# Fitting an antibody to the strands and loops of a DUF2141 protein

This site poses a problem of mixed chemistry. Its strands present tyrosines, threonines and valines among acidic and basic side chains, and the adjoining loops add more charge. A binder must cover the nonpolar patches while finding partners for the polar groups it takes out of water.

The target is a DUF2141 domain-containing protein from Flavobacteriaceae, and the binder is an antibody Fv. Every structure and binding effect here is computed; none is measured.

Target sequence: MKKIFKVFACLFLFTAIVNAQQISQKSCSAVCLNRTIQLDGSSDKETITVDVSEDTGKMHLNINSKVESGYLTVELYDPKGNKKGNFSIESQSNSSKTKEQVCGQMQKYIEDPIKGKWSVVLVPKKVVGDVSICTSLYDE

Starting binder: VH: EVKLVESGGGLVAPGGSLKLSCAASGFTFSDYFMSWVRQTPEKRLEWVAYILYHDSVKYYPDTVKGRFTISRDNAKNTLYLQMSSLKSEDTAIYYCIRYTLTLDYWGQGTTLTVSS VL: DVLMTQTPLSLPVSLGDQASISCRSSQTLLDSNGNAYLEWYLQKPGQSPKLLIYRASNRASGVPDRFSGSGSGTDFTLKISRVEAEDLGVYYCFQNKVGSLTFGGGTKLEIK

Computed backbone of the complex, before any changes:
């Protein structure tokens, strides 16, 4: 009999080493691994990997970003390097009276995900903001 | 099948200008970053530019910044490199490249020679 | 800019030998999550470069398992366990982390 395996999610936080720092269900408890990355105006490319084991039957990815300034691209790749999704968001600096924050979200629900390392790639251009990735893996 | 076909290379005097084109097919062009990389006569590879999904976000090394402009026309599936103030050190084979996690598909290249 | 230094510049081998090529970067290629943005490309005579290795150690699709990449941070190595005639050409390392993307100077693998 195989282990019943609930994905450990909502892992609090590791802060980014580069001053980019993070955060934060059908038949089982809603458990997700939440990683949050802070981006400042000098941040370079960052990749967050999601390891999919042989026993994973479903994967849910919820990627959220809030950008105060700059241009951010977020891309999702499978373990074979195939692109599975992307979004870009931009916020231009506003007057001192108005502060703008642009939000973006990508959700992916993947049946029988390819085993291996999935990649969420962050490509910032002078971005001040954050990205939050919540990953839930289910046995089925 | 992915295809990248460069054109527009030739012989140009120092200080001159030239525009390269790259016709793309076999993939959804607007969903991919694109890049130019050149190979000098000494066989050195040098990154020249890349462009994100839209014709608005572009990156250059200092060696070509201000002289070269990468652009794209997503309606025509075409990548461009406008080069001006050309120098002898710009002599190279110029490759059009699809840029993903990696430089995953390279065209055959088009040759620019800058000579008096 | 990140300086990428390859050694040796030329590597003469006999078929069946092991080959080892070194690449050193002037700054770390690791992101905050430990991903190394180092790639290896092979350019065979008369061809465009082709990807061999990405993220320092992952073989690209169709690349034989006699190719292996290792290293992290600033020191990287490409090994070919048994050189075949189809492996001859120029090998380039490439950093894909910092915005001013840079190649190593190349290593020519040739029959001695």
């Amino acid at each position: 009999m195989k282990k019943i395996f609930k994905v450990f999610a909502c892992l609090f936080l590791f802060t980014a080493i580069v001053n980019a720092q993070q955060i934060s269900q059908k038949s089982c408890s809603a458990v997700c691994l939440n990683r949050t990355i802070q981006l400042d105006g000098s941040s370079d490319k960052e990749t967050i990997t999601v390891d999919v084991s042989e026993d994973t039957g479903k994967m849910h990815l919820n990627i959220n970003s809030k950008v105060e300034s700059g241009y951010l691209t977020v891309e999702l790749y499978d373990p074979k390097g195939n692109k599975k999704g992307n979004f870009s968001i931009e916020s231009q600096s506003n007057s001192s009276k108005t502060k703008e924050q642009v939000c973006g979200q990508m959700q992916k629900y993947i049946e029988d995900p390819i085993k291996g390392k999935w990649s969420v790639v962050l490509v910032p251009k002078k971005v001040v903001g954050d990205v939050s990735i919540c990953t839930s893996l289910y046995d089925e | 099948e992915v295809k990248l076909v460069e054109s527009g290379g030739g012989l140009v005097a120092p200080g001159g200008s030239l525009k390269l084109s790259c016709a793309a097919s076999g993939f959804t062009f607007s969903d991919y970053f694109m890049s130019w990389v050149r190979q000098t006569p000494e066989k050195r590879l040098e990154w020249v530019a890349y462009i994100l999904y839209h014709d608005s976000v572009k990156y250059y090394p200092d060696t070509v910044k201000g002289r070269f402009t990468i652009s794209r026309d997503n309606a025509k599936n075409t990548l461009y490199l406008q080069m001006s103030s050309l120098k002898s050190e710009d002599t190279a084979i110029y490759y059009c490249i699809r840029y993903t996690l990696t430089l995953d598909y390279w065209g055959q290249g088009t040759t620019l020679t800058v000579s008096s | 800019d990140v300086l990428m230094t390859q050694t040796p510049l030329s590597l003469p081998v006999s078929l069946g030998d092991q080959a080892s090529i070194s690449c050193r970067s002037s700054q770390t290629l690791l992101d905050s999550n430990g991903n190394a943005y180092l790639e290896w490309y092979l350019q065979k005579p008369g061809q465009s470069p082709k990807l061999l290795i990405y993220r320092a150690s992952n073989r690209a699709s169709g690349v034989p398992d006699r190719f292996s990449g290792s290293g992290s941070g600033t020191d990287f190595t490409l090994k070919i366990s048994r050189v075949e005639a189809e492996d001859l050409g120029v090998y380039y390392c490439f950093q894909n982390k910092v915005g001013s993307l840079t190649f190593g100077g190349g290593t020519k693998l040739e029959i001695k």

Binder residues carry H: for the heavy chain or L: for the light, and target residues have no prefix. Numbering runs sequentially along each chain. Each mutant is built from and compared with the reference, the best design so far, which is initially the starting binder.

## Mutant 1

Basically, L:Asn35 to Ile pushes predicted binding far downward. In the reference, this CDR-L1 asparagine rests against Thr47 and hydrogen-bonds to its backbone. Isoleucine is branched and has no polar group, so it may leave that backbone unsatisfied. The mutant yields no reliable complex in which to check this.

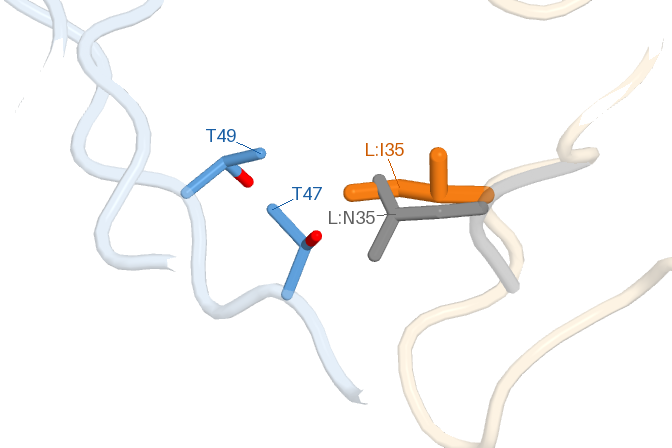
L:Asn35 to Ile overlaid on the reference pose near Thr47 and Thr49, with the old side chain gray, the new one orange and target residues blue. These views use one predicted model apiece and draw its polar contacts as dashes; a bond that most other predictions lack is treated as absent in the text.

## Mutant 2

Predicted binding of the target deteriorates after L:Asn96 to Gly. This CDR-L3 asparagine hydrogen-bonds to Lys45 through both backbone and side chain, and glycine keeps only the backbone bond. New hydrogen bonds from the H:Leu101 backbone to Tyr77 and from L:Asn33 to Glu46 apparently cannot compensate, suggesting that the amide matters.

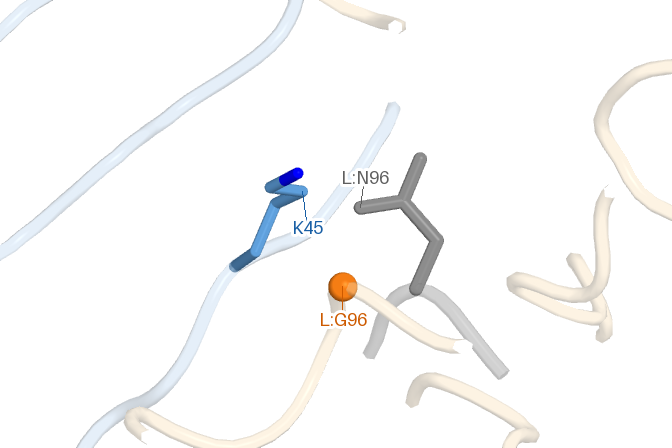
L:Asn96 to Gly beside Lys45.

## Mutant 3

The variant with H:Tyr99 to Asp and L:Ser32 to Asp looks, in prediction, like a far worse binder than the reference. The tyrosine, in CDR-H3, hydrogen-bonds to Lys45, and the serine, in CDR-L1, to Glu46. An aspartate beside that glutamate could be repelled, but the complex is too uncertain to read, and neither substitution is isolated.

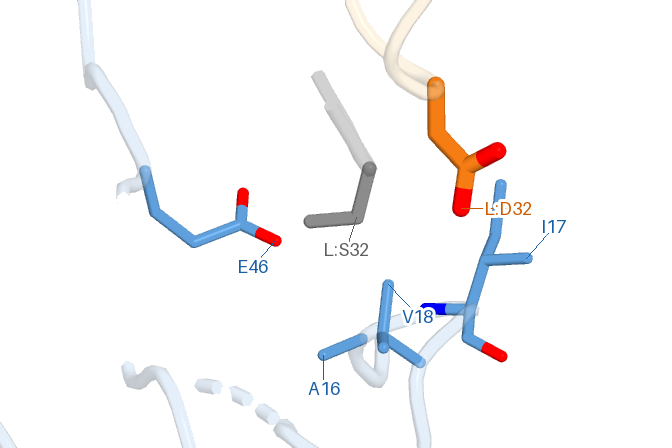
L:Ser32 to Asp overlaid on the reference pose, with Glu46, Ala16, Ile17 and Val18.

## Mutant 4

Now, when it comes to L:Tyr54 to Arg, predicted binding gets much worse. This framework tyrosine only grazes Pro79, and no dependable placement emerges with arginine. So faint a contact does not explain the loss; the ring may instead support nearby binder loops.

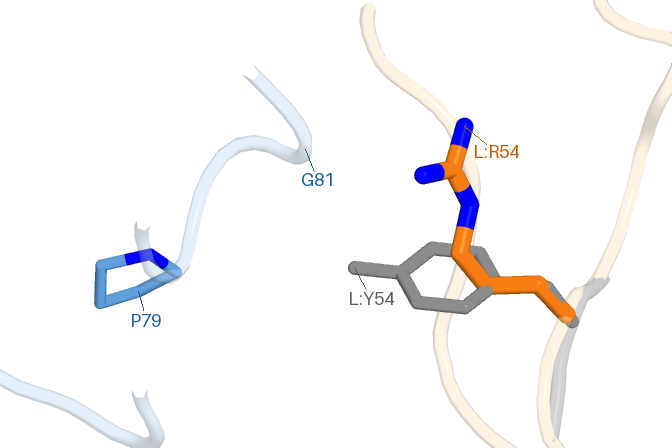
L:Tyr54 to Arg overlaid on the reference pose near Pro79 and Gly81.

## Mutant 5

In the variant with H:Val57 to Phe and L:Asn33 to Met, the modelled hold on the target is stronger. In CDR-H2, phenylalanine keeps valine's contact with Tyr71 and also reaches Glu90. In CDR-L1, methionine gives up asparagine's hydrogen bond to the Thr47 backbone and lies against Ile37.

Elsewhere, H:Tyr50 gains a hydrogen bond to Lys125 and H:Tyr53 gains one to Asn86, while H:Tyr53 stops packing against Glu75 and H:Tyr99 loses its bond to Lys45. Added nonpolar contact may help, though the credit cannot be divided. Both substitutions enter the reference.

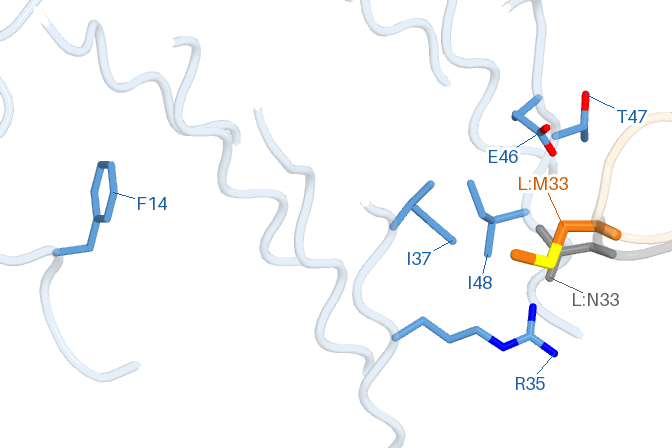
L:Asn33 to Met among Phe14, Arg35, Ile37, Glu46, Thr47 and Ile48.

## Mutant 6

L:Asn35 to Tyr is evaluated for its effect on binding, and the computed call is strongly unfavorable. The asparagine still bonds to the Thr47 backbone in the reference, whereas the mutant finds no trustworthy pose. Tyrosine can hydrogen-bond, but its hydroxyl sits beyond a bulky ring. Together with the isoleucine result, this suggests a need for a compact, well-placed donor.

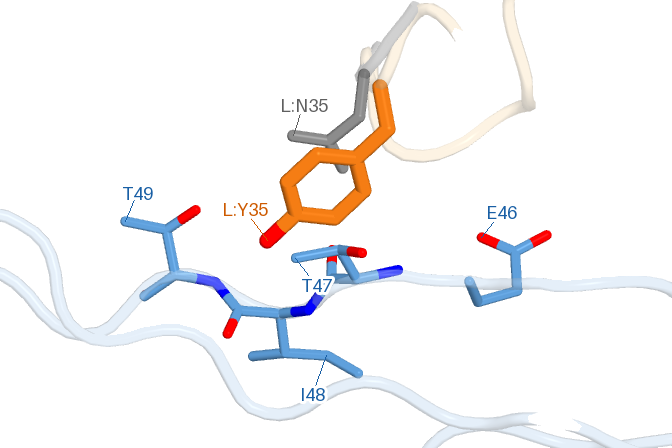
L:Asn35 to Tyr overlaid on the reference pose beside Glu46, Thr47, Ile48 and Thr49.

## Mutant 7

Basically, combining H:Leu52 to Glu with L:Lys97 to Gln drives predicted binding sharply downward. The CDR-H2 leucine leans on Tyr71, while the CDR-L3 lysine only brushes Asp44 and Lys45 in this reference. Burying a carboxylate against a ring could be costly, as could removing positive charge near Asp44. With no credible complex, either may be responsible.

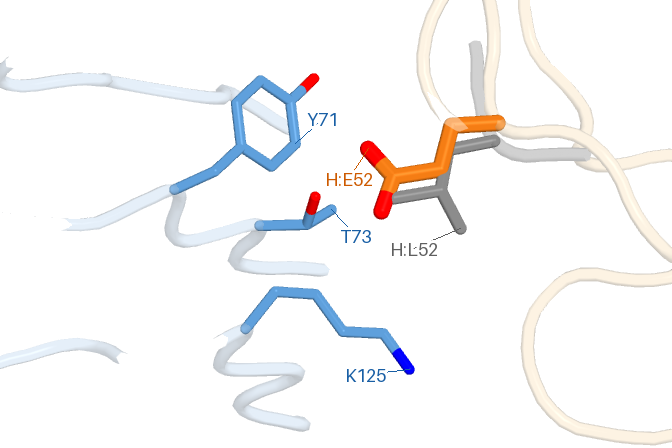
H:Leu52 to Glu overlaid on the reference pose near Tyr71, Thr73 and Lys125.

## Mutant 8

After H:Tyr53 to Glu and H:Leu101 to Ile, modelled binding deteriorates severely, leaving the placement unresolved. The CDR-H2 tyrosine covers Thr73 and Asn86 and hydrogen-bonds to Glu75, Lys83 and Asn86. Glutamate would remove the ring and bring negative charge toward Glu75. The CDR-H3 leucine meets Tyr77 through packing and a backbone hydrogen bond, which isoleucine's earlier branch could disturb. These effects cannot be separated.

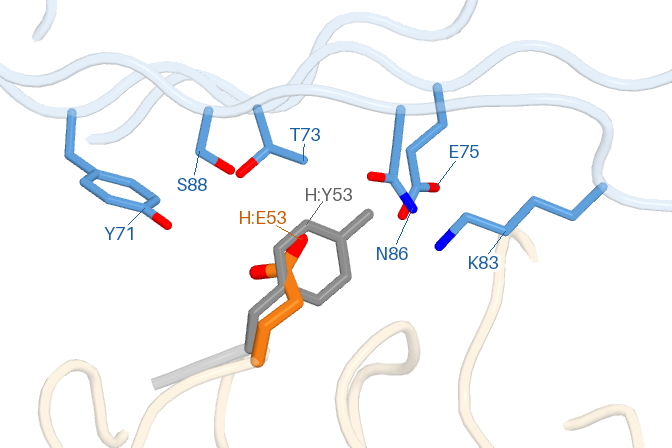
H:Tyr53 to Glu overlaid on the reference pose among Tyr71, Thr73, Glu75, Lys83, Asn86 and Ser88.

## Mutant 9

The variant with H:Phe33 to Arg and L:Ser32 to Thr is predicted to bind far worse than the reference. The CDR-H1 phenylalanine sits on Thr73 and Val123, a patch that seems ill suited to a charge. Threonine keeps a hydroxyl, but its methyl could upset serine's hydrogen bonds to Glu46. Both ideas remain inferences, since the pair gives no clear pose.

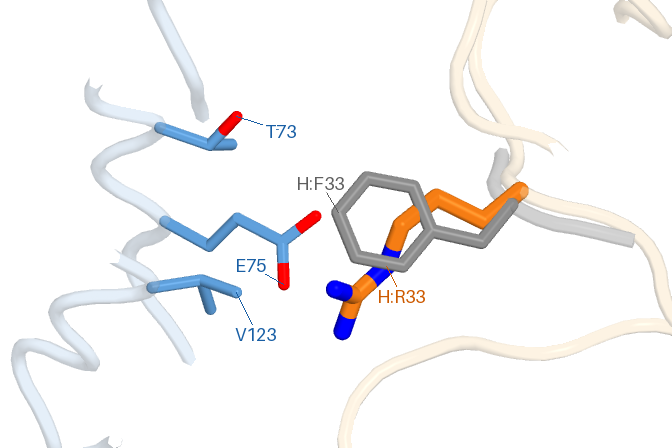
H:Phe33 to Arg overlaid on the reference pose near Thr73, Glu75 and Val123.

## Mutant 10

Now, with H:Phe33 to Met and L:Asn96 to Pro, expected binding gets much worse, and no reliable arrangement is found. Methionine is nonpolar but lacks the flat ring that covers Thr73 and Val123. Proline removes the amide that bonds to Lys45 and constrains the backbone. The glycine mutant makes position 96 a plausible cause, without clearing the methionine.

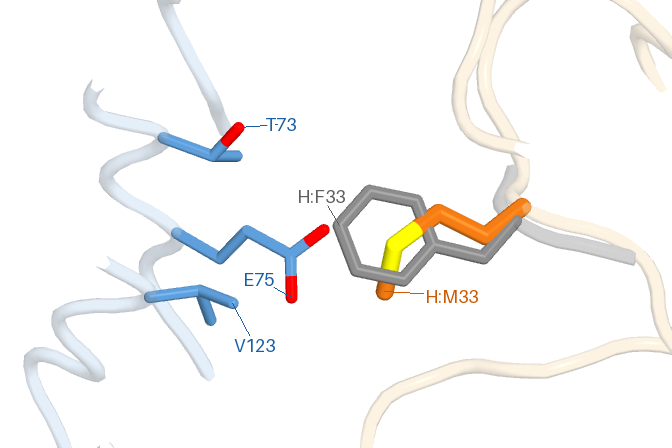
H:Phe33 to Met overlaid on the reference pose near Thr73, Glu75 and Val123.

## Mutant 11

In the H:Tyr99 to Val variant, the predicted hold on the target is far weaker, with no well-defined complex. The tyrosine makes only glancing contact with Lys45 in this reference, too little to explain the result. Its ring may help shape CDR-H3, which would also fit the loss in the mutant carrying aspartate here.

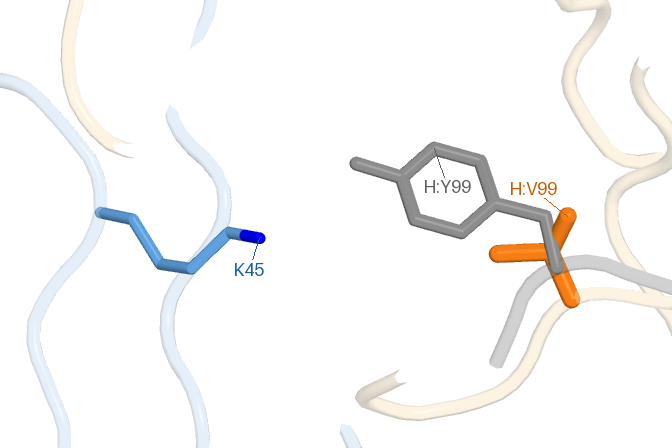
H:Tyr99 to Val overlaid on the reference pose beside Lys45.

## Mutant 12

For H:Asp31 to Glu, the computed call on binding is strongly unfavorable, and the pose is uncertain. This CDR-H1 aspartate bonds to Lys83 through its backbone, which glutamate shares, along with the charge. The contacts therefore offer no explanation, although the extra methylene might disturb the loop.

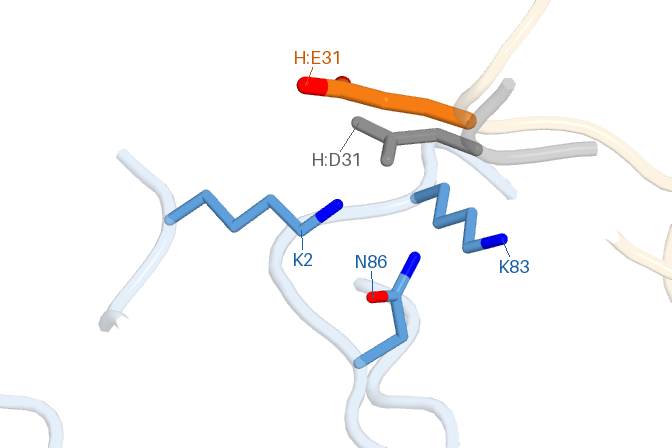
H:Asp31 to Glu overlaid on the reference pose with Lys2, Lys83 and Asn86.

## Mutant 13

Basically, H:Phe57 to Asn together with L:Asn35 to Thr pushes predicted binding steeply downward, leaving no convincing complex. Asparagine offers less nonpolar surface than the ring touching Tyr71 and Glu90. Threonine is polar but may be too short to reach the Thr47 backbone. That fits the other replacements of L:Asn35, though neither change is tested alone.

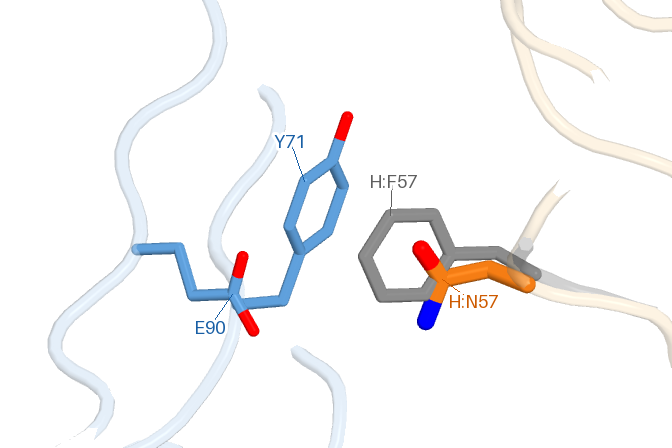
H:Phe57 to Asn overlaid on the reference pose near Tyr71 and Glu90.

## Mutant 14

Predicted binding of the target improves after H:Phe57 to Leu. Leucine keeps the contact with Tyr71 and drops the one with Glu90. Because this substitution stands alone, the comparison shows that the position needs no aromatic ring. A medium aliphatic side chain may fit Tyr71 without crowding the glutamate. The leucine joins the reference.

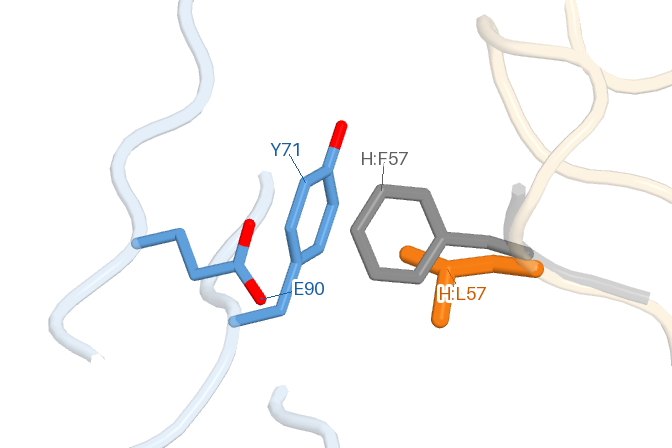
H:Phe57 to Leu beside Tyr71 and Glu90.

## Mutant 15

The variant with L:Asp31 to Asn and L:Asn96 to Tyr looks, by computation, like a far worse binder than the reference. The CDR-L1 aspartate touches the like-charged Glu46 and hydrogen-bonds to the Thr47 backbone. Asparagine should relieve the repulsion but could alter that bond, while tyrosine replaces the amide holding Lys45 with a bulky ring. The complex is unresolved, and the pairing hides whether neutralizing the aspartate would help by itself.

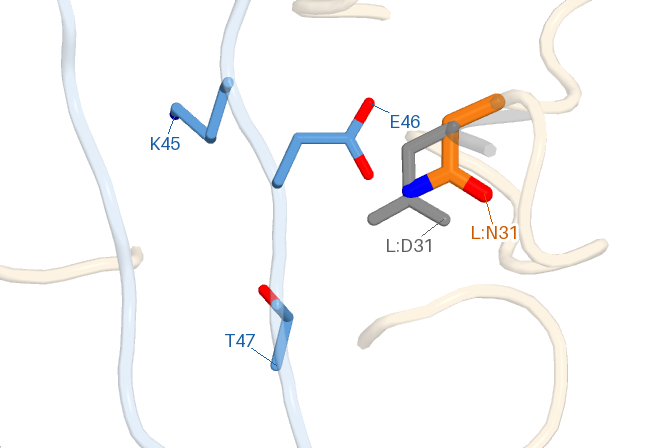
L:Asp31 to Asn overlaid on the reference pose near Lys45, Glu46 and Thr47.

## The resulting design

Mutant 14 is the best overall, with a confidently modelled interface and far better predicted binding than the starting binder. Its net changes are H:Val57 to Leu and L:Asn33 to Met. The methionine's earlier contact with Ile37 is not evident here, so its contribution remains uncertain.

Final binder: VH: EVKLVESGGGLVAPGGSLKLSCAASGFTFSDYFMSWVRQTPEKRLEWVAYILYHDSLKYYPDTVKGRFTISRDNAKNTLYLQMSSLKSEDTAIYYCIRYTLTLDYWGQGTTLTVSS VL: DVLMTQTPLSLPVSLGDQASISCRSSQTLLDSMGNAYLEWYLQKPGQSPKLLIYRASNRASGVPDRFSGSGSGTDFTLKISRVEAEDLGVYYCFQNKVGSLTFGGGTKLEIK

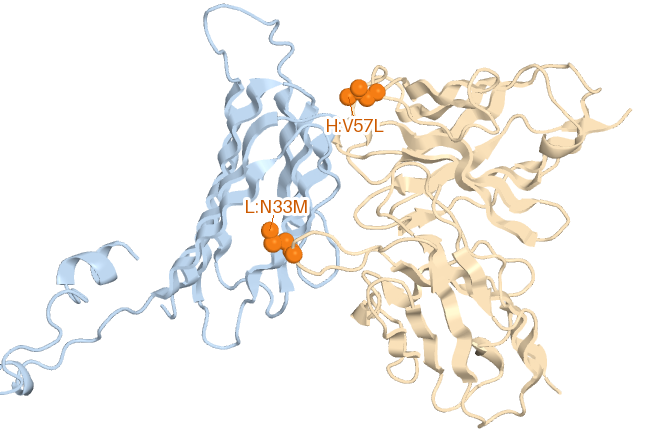
The whole final complex, with the target pale blue, the binder pale orange and side chains that differ from the start as orange spheres.

## What this target wants

Across the strands, the predictions favor nonpolar and aromatic cover: leucines at H:52 and H:57 against Tyr71, H:Phe33 over Thr73 and Val123, and H:Thr100 and H:Leu101 against Tyr77. H:Tyr53 combines packing with hydrogen bonds to Glu75, Lys83 and Asn86, while H:Tyr50 and H:Tyr59 meet Lys125.

From Asp44 to Thr47, they favor precisely placed polar groups. The best-supported choices are asparagine at L:35 for the Thr47 backbone and at L:96 for Lys45. Alongside them, L:Ser32 bonds to Glu46, L:Asp31 and L:Tyr37 bond to Thr47, and L:Lys97 forms a salt bridge with Asp44.

The predictions argue against replacing either asparagine and, less directly because those mutants are paired, against putting charges on the nonpolar contacts. They also favor keeping H:Asp31, H:Tyr99 and L:Tyr54, whose modest contacts understate the computed cost of changing them.